Client: The target is a terminase from Pseudomonadaceae, possibly just one domain of it: MPFDSEHFERLLQQARQQADQAAAQGDAQLQHAAFLTLLEAVRQLGAASGDWRRMVARATEDFQHDEGI

The starting nanobody is: QVQLVESGGGPVEAGGSLRLSCAASGRTISNTLIAWFRQAPGKEREFLSVLIWNDGSTSIADSVKGRFTMSRDPAKITVYLQMNGLKPEDTAVYYCAALPPYDYLYRNAADKYDDWGQGTQVTVSS

Backbone model:
Amino acid sequence: MPFDSEHFERLLQQARQQADQAAAQGDAQLQHAAFLTLLEAVRQLGAASGDWRRMVARATEDFQHDEGI
Amino acid sequence: QVQLVESGGGPVEAGGSLRLSCAASGRTISNTLIAWFRQAPGKEREFLSVLIWNDGSTSIADSVKGRFTMSRDPAKITVYLQMNGLKPEDTAVYYCAALPPYDYLYRNAADKYDDWGQGTQVTVSS
Repeated sequence: MPFDSEHFERLLQQARQQADQAAAQGDAQLQHAAFLTLLEAVRQLGAASGDWRRMVARATEDFQHDEGI
Repeated sequence: QVQLVESGGGPVEAGGSLRLSCAASGRTISNTLIAWFRQAPGKEREFLSVLIWNDGSTSIADSVKGRFTMSRDPAKITVYLQMNGLKPEDTAVYYCAALPPYDYLYRNAADKYDDWGQGTQVTVSS
């Protein structure tokens, strides 16, 4: 799956809004919601990073193969 | 998708108490908000309370704070709404619904919820 940067940025903005409002209001439940929202953004980034690692591994393999290893 | 089934509604006299249940099934409900709403005849759906499944924390709407509380049983994958001091104006169909945590600030907006139970009727007689 290609990385959905719009969804990722929306999650970050939502987490930021939730955290700022929780701090202003002393709202522990909202603070937890902010943490869960940030964790979802990290999960999205981790999935994209896995795709990137596969691409790098494939490119490295091709490079080594082309050099007559 | 979360599948939700409410139960525990029925007739009750004013001043009485009732506990509603909302059993969840389908995908795991970790990272899920479960909310209670109610709808009286001819009225819009009214937000009552929300629980974050992950830690069981709750928030109750001011209109029912002090009379209604929300809780969960993780073993049964069920949330509850305990209603005390019931009044005729509490007569409504009660619904549970699910929302992702990133929409927490929209928890009062019924149109943000994609997963709903079919409702259970509560009728409070005077």

Consultant: All structures here are computed, and each effect rests on a prediction model's rating of the interface rather than on a measurement.

Client: Numbering sequentially along each chain, what do Pro101→Trp and Tyr102→His do in the binder's CDR3?

Consultant: Pro101 rests on target Leu36, and Tyr102 on target Leu11, Gln14 and Thr37. Both backbones hydrogen-bond to target Gln18, and that of Tyr102 also to Gln14. The modelled interface deteriorates sharply, leaving no reliable pose. Tryptophan may be too large for the proline's place, though the substitutions are not tested separately.

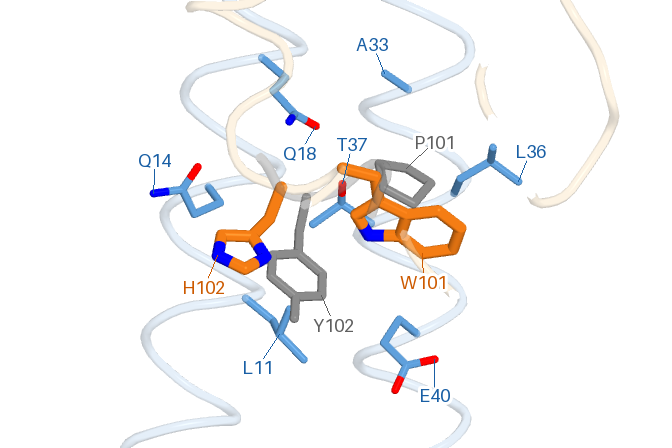
Pro101→Trp and Tyr102→His near target Gln14, Gln18, Leu36 and Thr37, with old side chains gray, new ones orange and target residues blue. In every panel, a dashed line is a polar contact in that particular model; the discussion ignores those that don't recur across predictions.

Client: What about Leu51→Val and Thr58→Tyr in CDR2, with Leu105→Gln in CDR3?

Consultant: Leu51 and Thr58 only graze target Gln29, while Leu105 lies against target Gln17, Gln18 and Leu30. This variant is expected to be a much weaker binder, and the model cannot place it with confidence. A polar amide at 105 may be a poor substitute for leucine's hydrophobic packing.

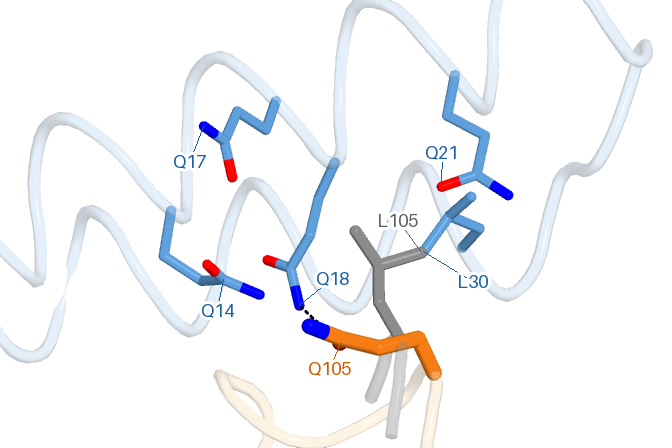
Leu105→Gln beside target Gln17, Gln18 and Leu30.

Client: And Asp55→Ser with Ser59→Thr, both in CDR2?

Consultant: Asp55 leans on target His32, and Ser59 hardly reaches target Gln29. Predicted affinity decreases, and the pose becomes uncertain. Perhaps the shorter, uncharged serine is a poorer partner for the histidine.

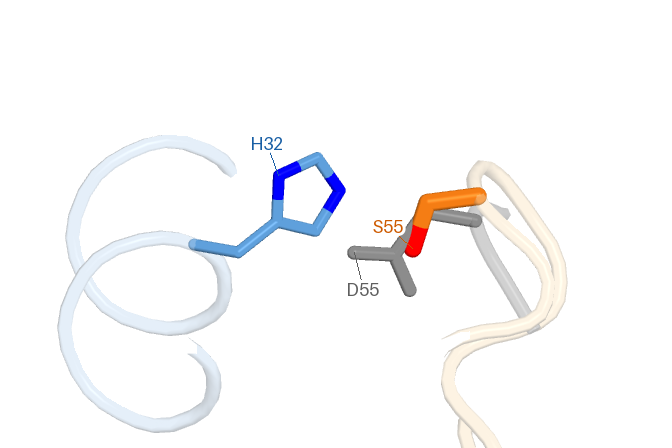
Asp55→Ser next to target His32.

Client: How do Tyr104→Phe and Leu105→Tyr fare?

Consultant: Tyr104 hydrogen-bonds to target Gln29 and packs against it, Leu30 and Ala33, with the binder's Leu105 sharing Leu30. The pair is predicted to be very harmful. No dependable complex emerges, so crowding by a ring at 105 is only a guess.

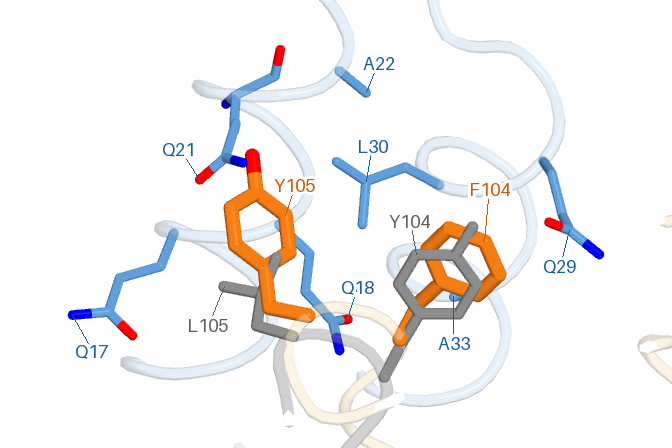
Tyr104→Phe and Leu105→Tyr, overlaid on the baseline pose, near target Gln18, Gln29, Leu30 and Ala33.

Client: Suppose CDR2 takes Leu51→Asn, Asn54→Trp and Ser57→Tyr.

Consultant: Leu51 is peripheral, Asn54 touches target Leu36, and the Ser57 backbone hydrogen-bonds to target Gln29. The modelled interface deteriorates badly, with no convincing placement. The large rings may not fit where this loop runs close to the target.

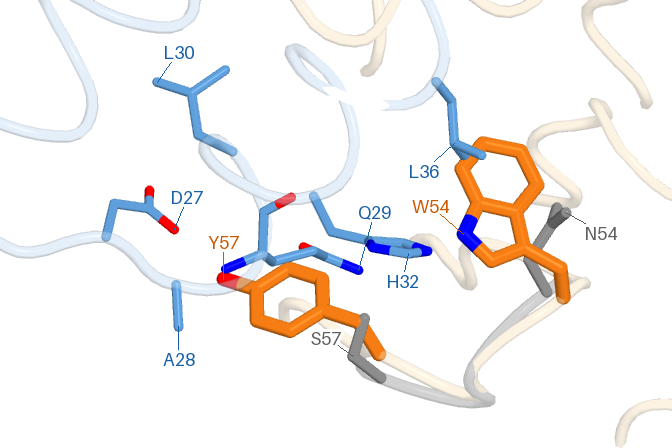
Asn54→Trp and Ser57→Tyr, superimposed on the baseline pose, near target Gln29, His32 and Leu36.

Client: What happens with Leu51→Tyr and Ile52→Leu?

Consultant: Leu51 just brushes target Gln29, whereas Ile52 sits against target Gln29, His32 and Ala33. Predicted affinity decreases steeply, and the binder finds no trustworthy position. Tyrosine is the more drastic change and might disturb the support for CDR2.

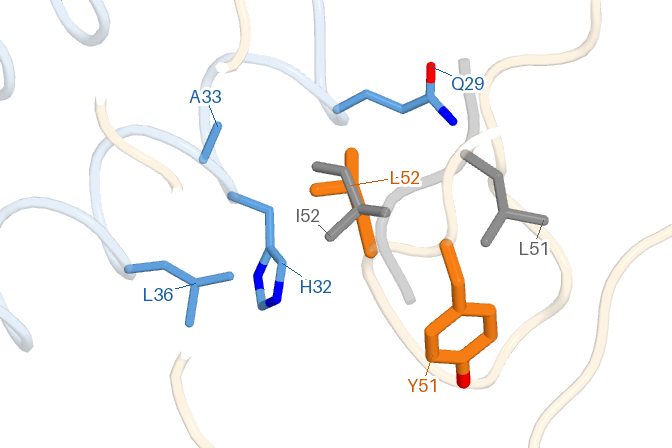
Ile52→Leu and Leu51→Tyr near target Gln29, His32 and Ala33.

Client: How about Asp55→Arg with Thr58→Ile?

Consultant: Asp55 contacts target His32, and Thr58 sits at the fringe of target Gln29. The result is expected to be a far weaker binder, with its docking unresolved. A long, positive side chain plausibly suits the histidine less than a short acid does.

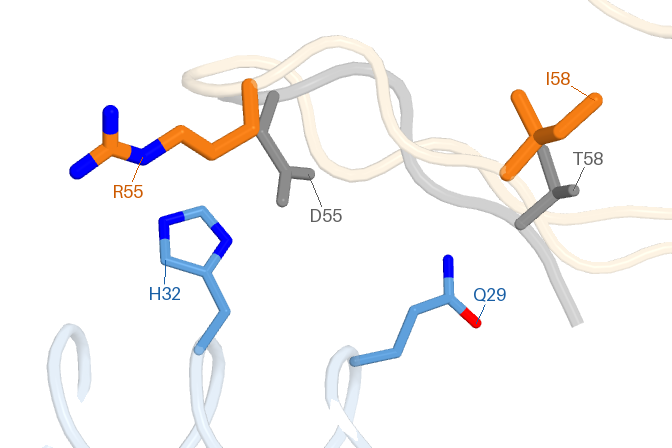
Asp55→Arg and Thr58→Ile by target Gln29 and His32.

Client: And Ser57→Gln with Tyr104→Trp?

Consultant: Both original residues hydrogen-bond to target Gln29, Ser57 through its backbone, and Tyr104 also covers target Leu30 and Ala33. These substitutions are predicted to be strongly harmful, and the model settles on no pose. Enlarging both may overfill the space around Gln29.

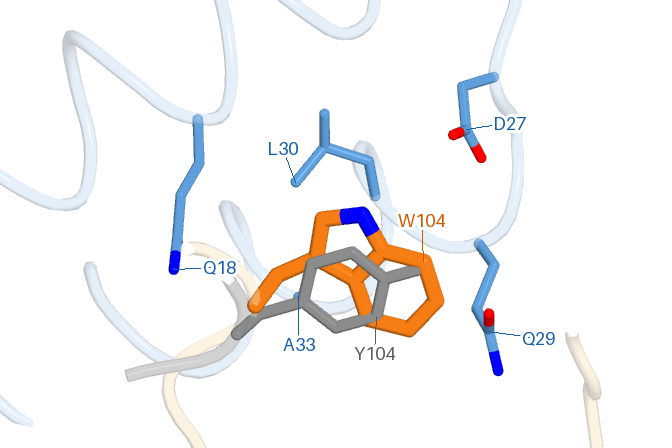
Tyr104→Trp, laid over the baseline pose, near target Gln29, Leu30 and Ala33.

Client: What do Ile52→Gln and Tyr104→Ser give?

Consultant: Ile52 and Tyr104 both pack against target Gln29 and Ala33, from CDR2 and CDR3 respectively. The modelled interface deteriorates severely and has no credible arrangement. These polar replacements probably strip hydrophobic cover from around Ala33.

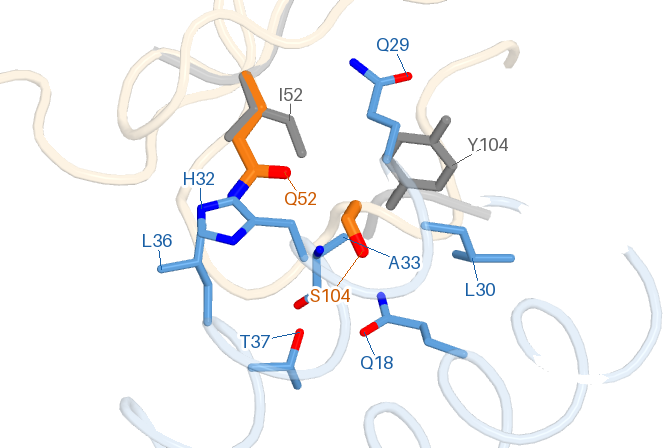
Tyr104→Ser and Ile52→Gln, overlaid on the baseline pose, around target Gln29, Leu30, His32 and Ala33.

Client: What of Asn31→Trp in CDR1, with Asn54→Ser?

Consultant: The binder's Asn31 scarcely meets target Leu36, while Asn54 packs against it. Predicted affinity increases, and this variant becomes the baseline. Trp31 spreads over target Leu36 and Leu39, Ser54 hydrogen-bonds to target His32, and the Tyr102 backbone gains a bond to target Thr37. The added hydrophobic cover, the small polar partner for His32, or both could be responsible.

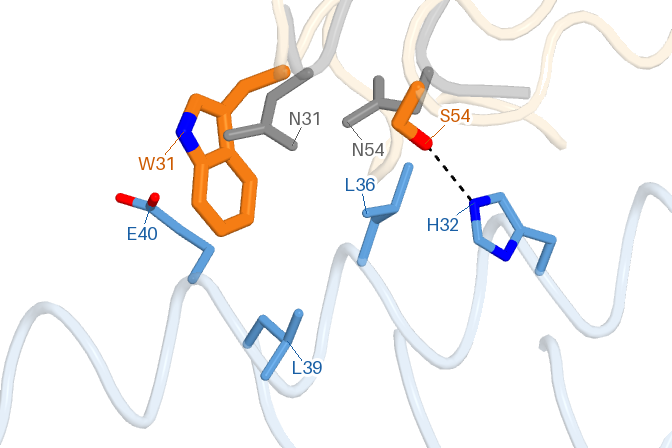
Asn31→Trp and Asn54→Ser near target His32, Leu36 and Leu39.

Client: On that baseline, what do Val50→Leu and Ile52→Leu do?

Consultant: The Val50 backbone hydrogen-bonds to target Gln29, and Ile52 touches target Gln29, His32 and Ala33. The pair is predicted to be harmless but brings no gain, so the baseline stays. Leu52 keeps the same partners, Leu50 only skims Gln29, and Leu105 loses touch with target Gln18. Leucine seems an adequate stand-in at 52 here, which casts suspicion on Leu51→Tyr in the earlier pairing.

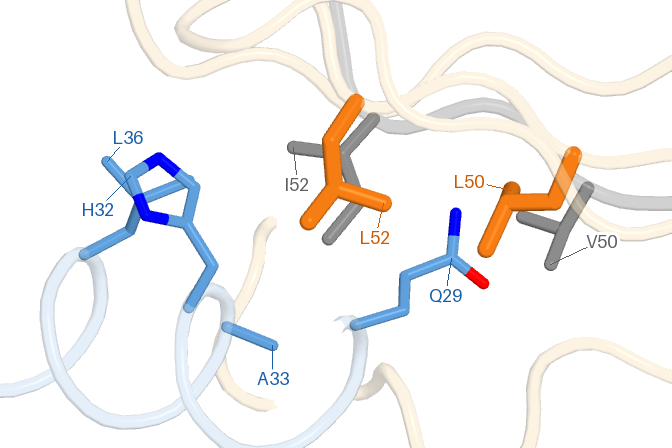
Ile52→Leu and Val50→Leu beside target Gln29, His32 and Ala33.

Client: And Ile52→Leu with Tyr104→Ile?

Consultant: Ile52 has those same contacts, while Tyr104 supplies a hydrogen bond to target Gln29 and packing on Gln29, Leu30 and Ala33. This one is expected to be a weaker binder. Leu52 additionally reaches target Leu36, and Ile104 reaches target Gln18 but lacks the hydrogen bond. Pro101 and Tyr102 lose backbone bonds to target Gln18 and Thr37 respectively, and Tyr102 stops packing on target Gln14. The combination may shift CDR3 unfavorably.

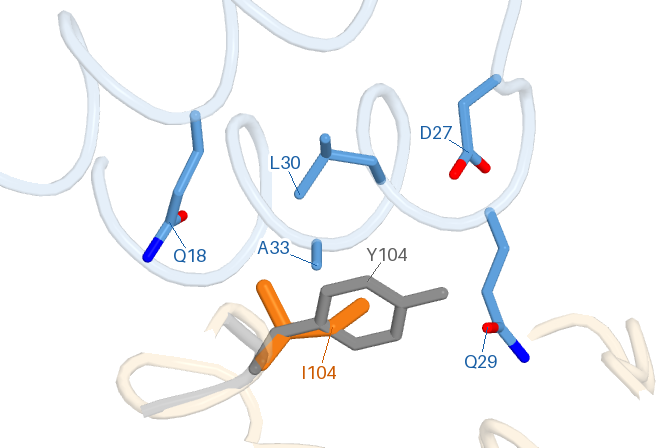
Tyr104→Ile among target Gln18, Gln29, Leu30 and Ala33.

Client: What comes of Val50→Leu, Pro101→Val and Tyr102→His together?

Consultant: The Val50 backbone bonds to target Gln29. Pro101 contacts target Gln18 and Leu36, and Tyr102 spans target Leu11, Gln14, Gln18 and Thr37. The modelled interface improves, and all three substitutions enter the baseline.

His102 keeps most of the tyrosine's contacts, though not the Thr37 backbone bond, and adds packing and a hydrogen bond with target Glu40. Val101 extends to target Ala33. Trp31 also meets Glu40, and Asp103 bonds to Gln14, while Leu50 loses the Gln29 bond and Ile52 leaves target His32 and Ala33. Histidine pairing with an acid and valine covering a hydrophobic patch are both plausible gains. The result also points to Pro101→Trp as the likelier problem in the first variant.

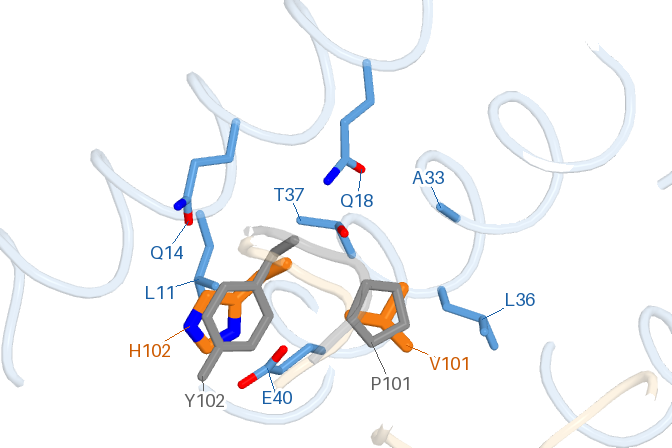
Tyr102→His and Pro101→Val near target Gln14, Ala33, Leu36 and Glu40.

Client: From there, what about Trp31→Asn with Tyr104→Ile?

Consultant: Trp31 now lies on target Leu39, Glu40 and Arg43, and Tyr104 still bonds to target Gln29 and covers Leu30 and Ala33. Predicted affinity increases, making this the baseline. Ile104 packs against target Gln18, Leu30 and Ala33, and the restored Asn31 has no steady contact. Ser54 loses its bond to target His32, and Val101 its backbone bond to Gln18.

The contacts alone do not explain the gain. Isoleucine may fit better alongside Val101 and Ile52 than it does with Pro101 and Leu52, but the change at 31 could also contribute.

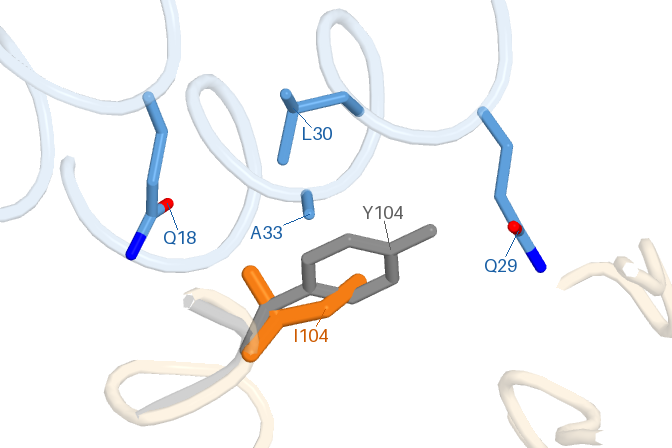
Tyr104→Ile with target Gln18, Gln29, Leu30 and Ala33.

Client: How do Leu50→Gln, Ser54→Asn and Ile104→Leu compare?

Consultant: Leu50 is only marginally in touch with target Gln29, as Ser54 is with target His32 and Leu36. Ile104 nestles against target Gln18, Leu30 and Ala33. The set is predicted to be very harmful, leaving the pose in doubt. Leucine's different branching might spoil the fit at 104, though either CDR2 change could matter too.

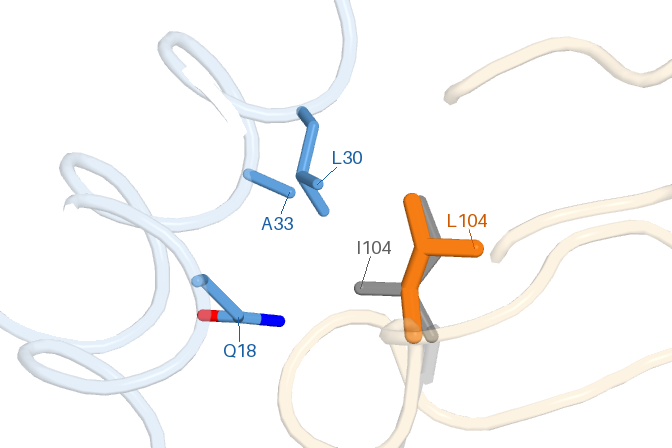
Ile104→Leu near target Gln18, Leu30 and Ala33.

Client: And Leu50→Glu with Asp103→Gln?

Consultant: Leu50 grazes target Gln29, and Asp103 hydrogen-bonds to target Gln14. The variant is expected to be a much weaker binder. Glu50 bonds to Gln29 and Ser54 to target His32, but Ser59 loses its own Gln29 bond. Gln103 holds no steady contact, and His102 loses its packing and backbone bond with Gln14. Letting go of Gln14 probably outweighs the new bonds.

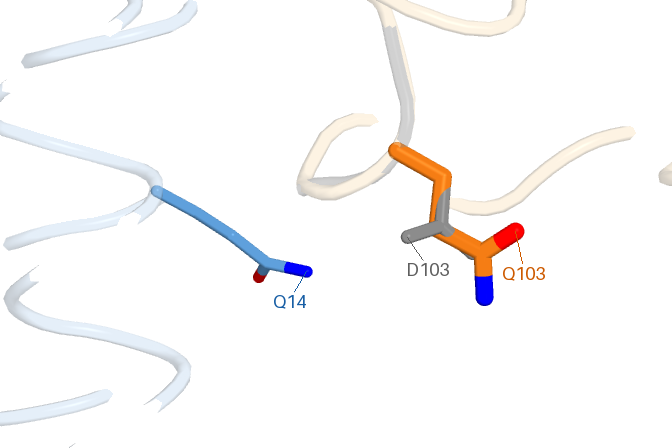
Asp103→Gln beside target Gln14.

Client: What about Ser57→Gly and Leu105→Phe?

Consultant: Ser57 now packs on target Gln29 and bonds to it through both backbone and side chain. Leu105 fits among target Gln17, Gln18, Gln21 and Leu30. Predicted affinity decreases greatly, and no reliable complex forms in the model. Glycine removes the bonding hydroxyl, and phenylalanine may be too broad for leucine's place.

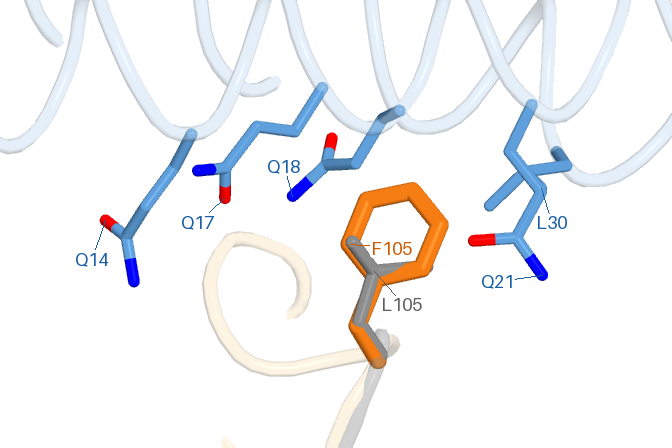
Leu105→Phe, superimposed on the baseline pose, near target Gln17, Gln18, Gln21 and Leu30.

Client: What do Ile52→Leu and Leu105→Trp do?

Consultant: Ile52 now touches only target Gln29, while Leu105 lies between target Leu30 and the glutamines at 17, 18 and 21. The modelled interface deteriorates drastically, with no well-defined pose. Since leucine at 52 is tolerated in one earlier variant, the bulky tryptophan is the stronger suspect.

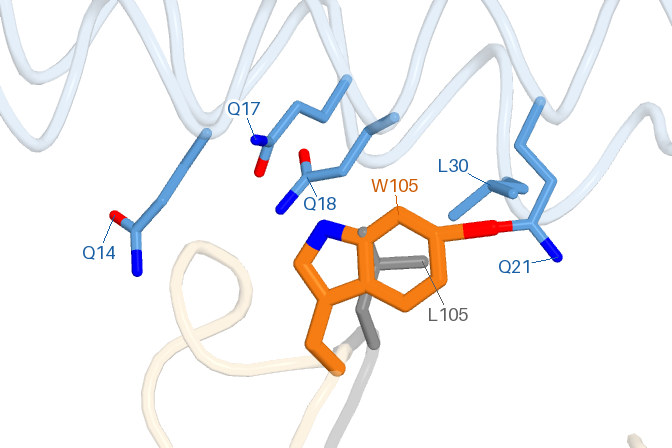
Leu105→Trp by target Gln17, Gln18, Gln21 and Leu30.

Client: And Asp55→His with Ile104→Val?

Consultant: Asp55 both packs against and hydrogen-bonds to target His32, and Ile104 contacts target Gln18, Leu30 and Ala33. Together the substitutions are predicted to be highly harmful, and the binder's position is uncertain. Removing the acid may weaken the pairing with His32, and valine may underfill the space at 104.

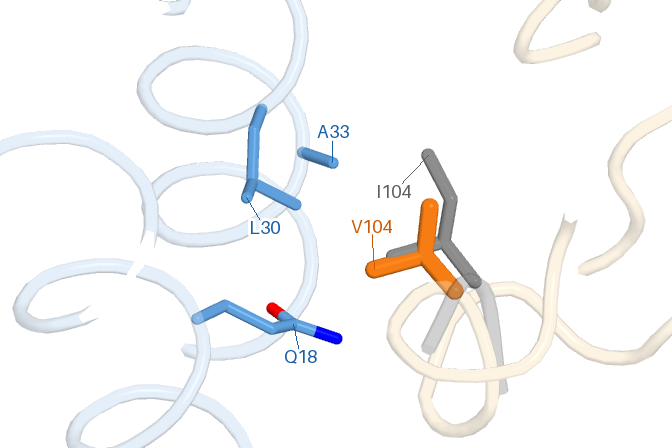
Ile104→Val near target Gln18, Leu30 and Ala33.

Client: Which design is best overall?

Consultant: The baseline carrying Val50→Leu, Asn54→Ser, Pro101→Val, Tyr102→His and Tyr104→Ile. It has a confidently modelled interface and is expected to be a far stronger binder than the start. Its sequence is: QVQLVESGGGPVEAGGSLRLSCAASGRTISNTLIAWFRQAPGKEREFLSLLIWSDGSTSIADSVKGRFTMSRDPAKITVYLQMNGLKPEDTAVYYCAALPVHDILYRNAADKYDDWGQGTQVTVSS

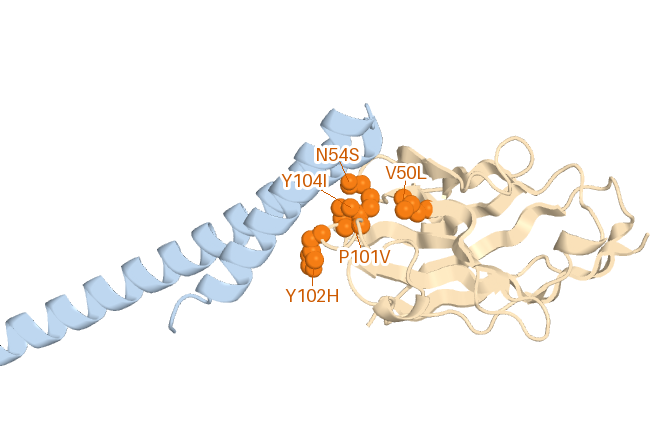
The whole final complex, with the target pale blue, the binder pale orange and side chains that differ from the start as orange spheres.

Client: So what does this target want from a binder?

Consultant: The predictions favor a CDR3 that combines compact hydrophobic side chains with well-placed polar ones against the target's helices. Val101 covers target Ala33 and Leu36, Ile104 covers target Gln18, Leu30 and Ala33, and Leu105 sits between Leu30 and the neighboring glutamines. Between them, His102 packs along target Leu11, Gln14 and Thr37 and bonds to Glu40, while the short acid Asp103 holds Gln14.

In CDR2, they favor an aliphatic residue at 52, small hydroxyl side chains at 57 and 59 for target Gln29, and aspartate at 55 for target His32. A large contact from binder position 31 appears dispensable.

The predictions argue against tryptophan at 101 or 104, aromatic or polar replacements for Leu105, bulk at 54 or 57, and giving up Asp55 or Asp103. Even Leu51, which hardly meets the target, seems best left alone. Every variant combines substitutions, so these preferences are inferences, and Tyr104→Ile shows that the same change can accompany a predicted loss in one setting and a predicted gain in another.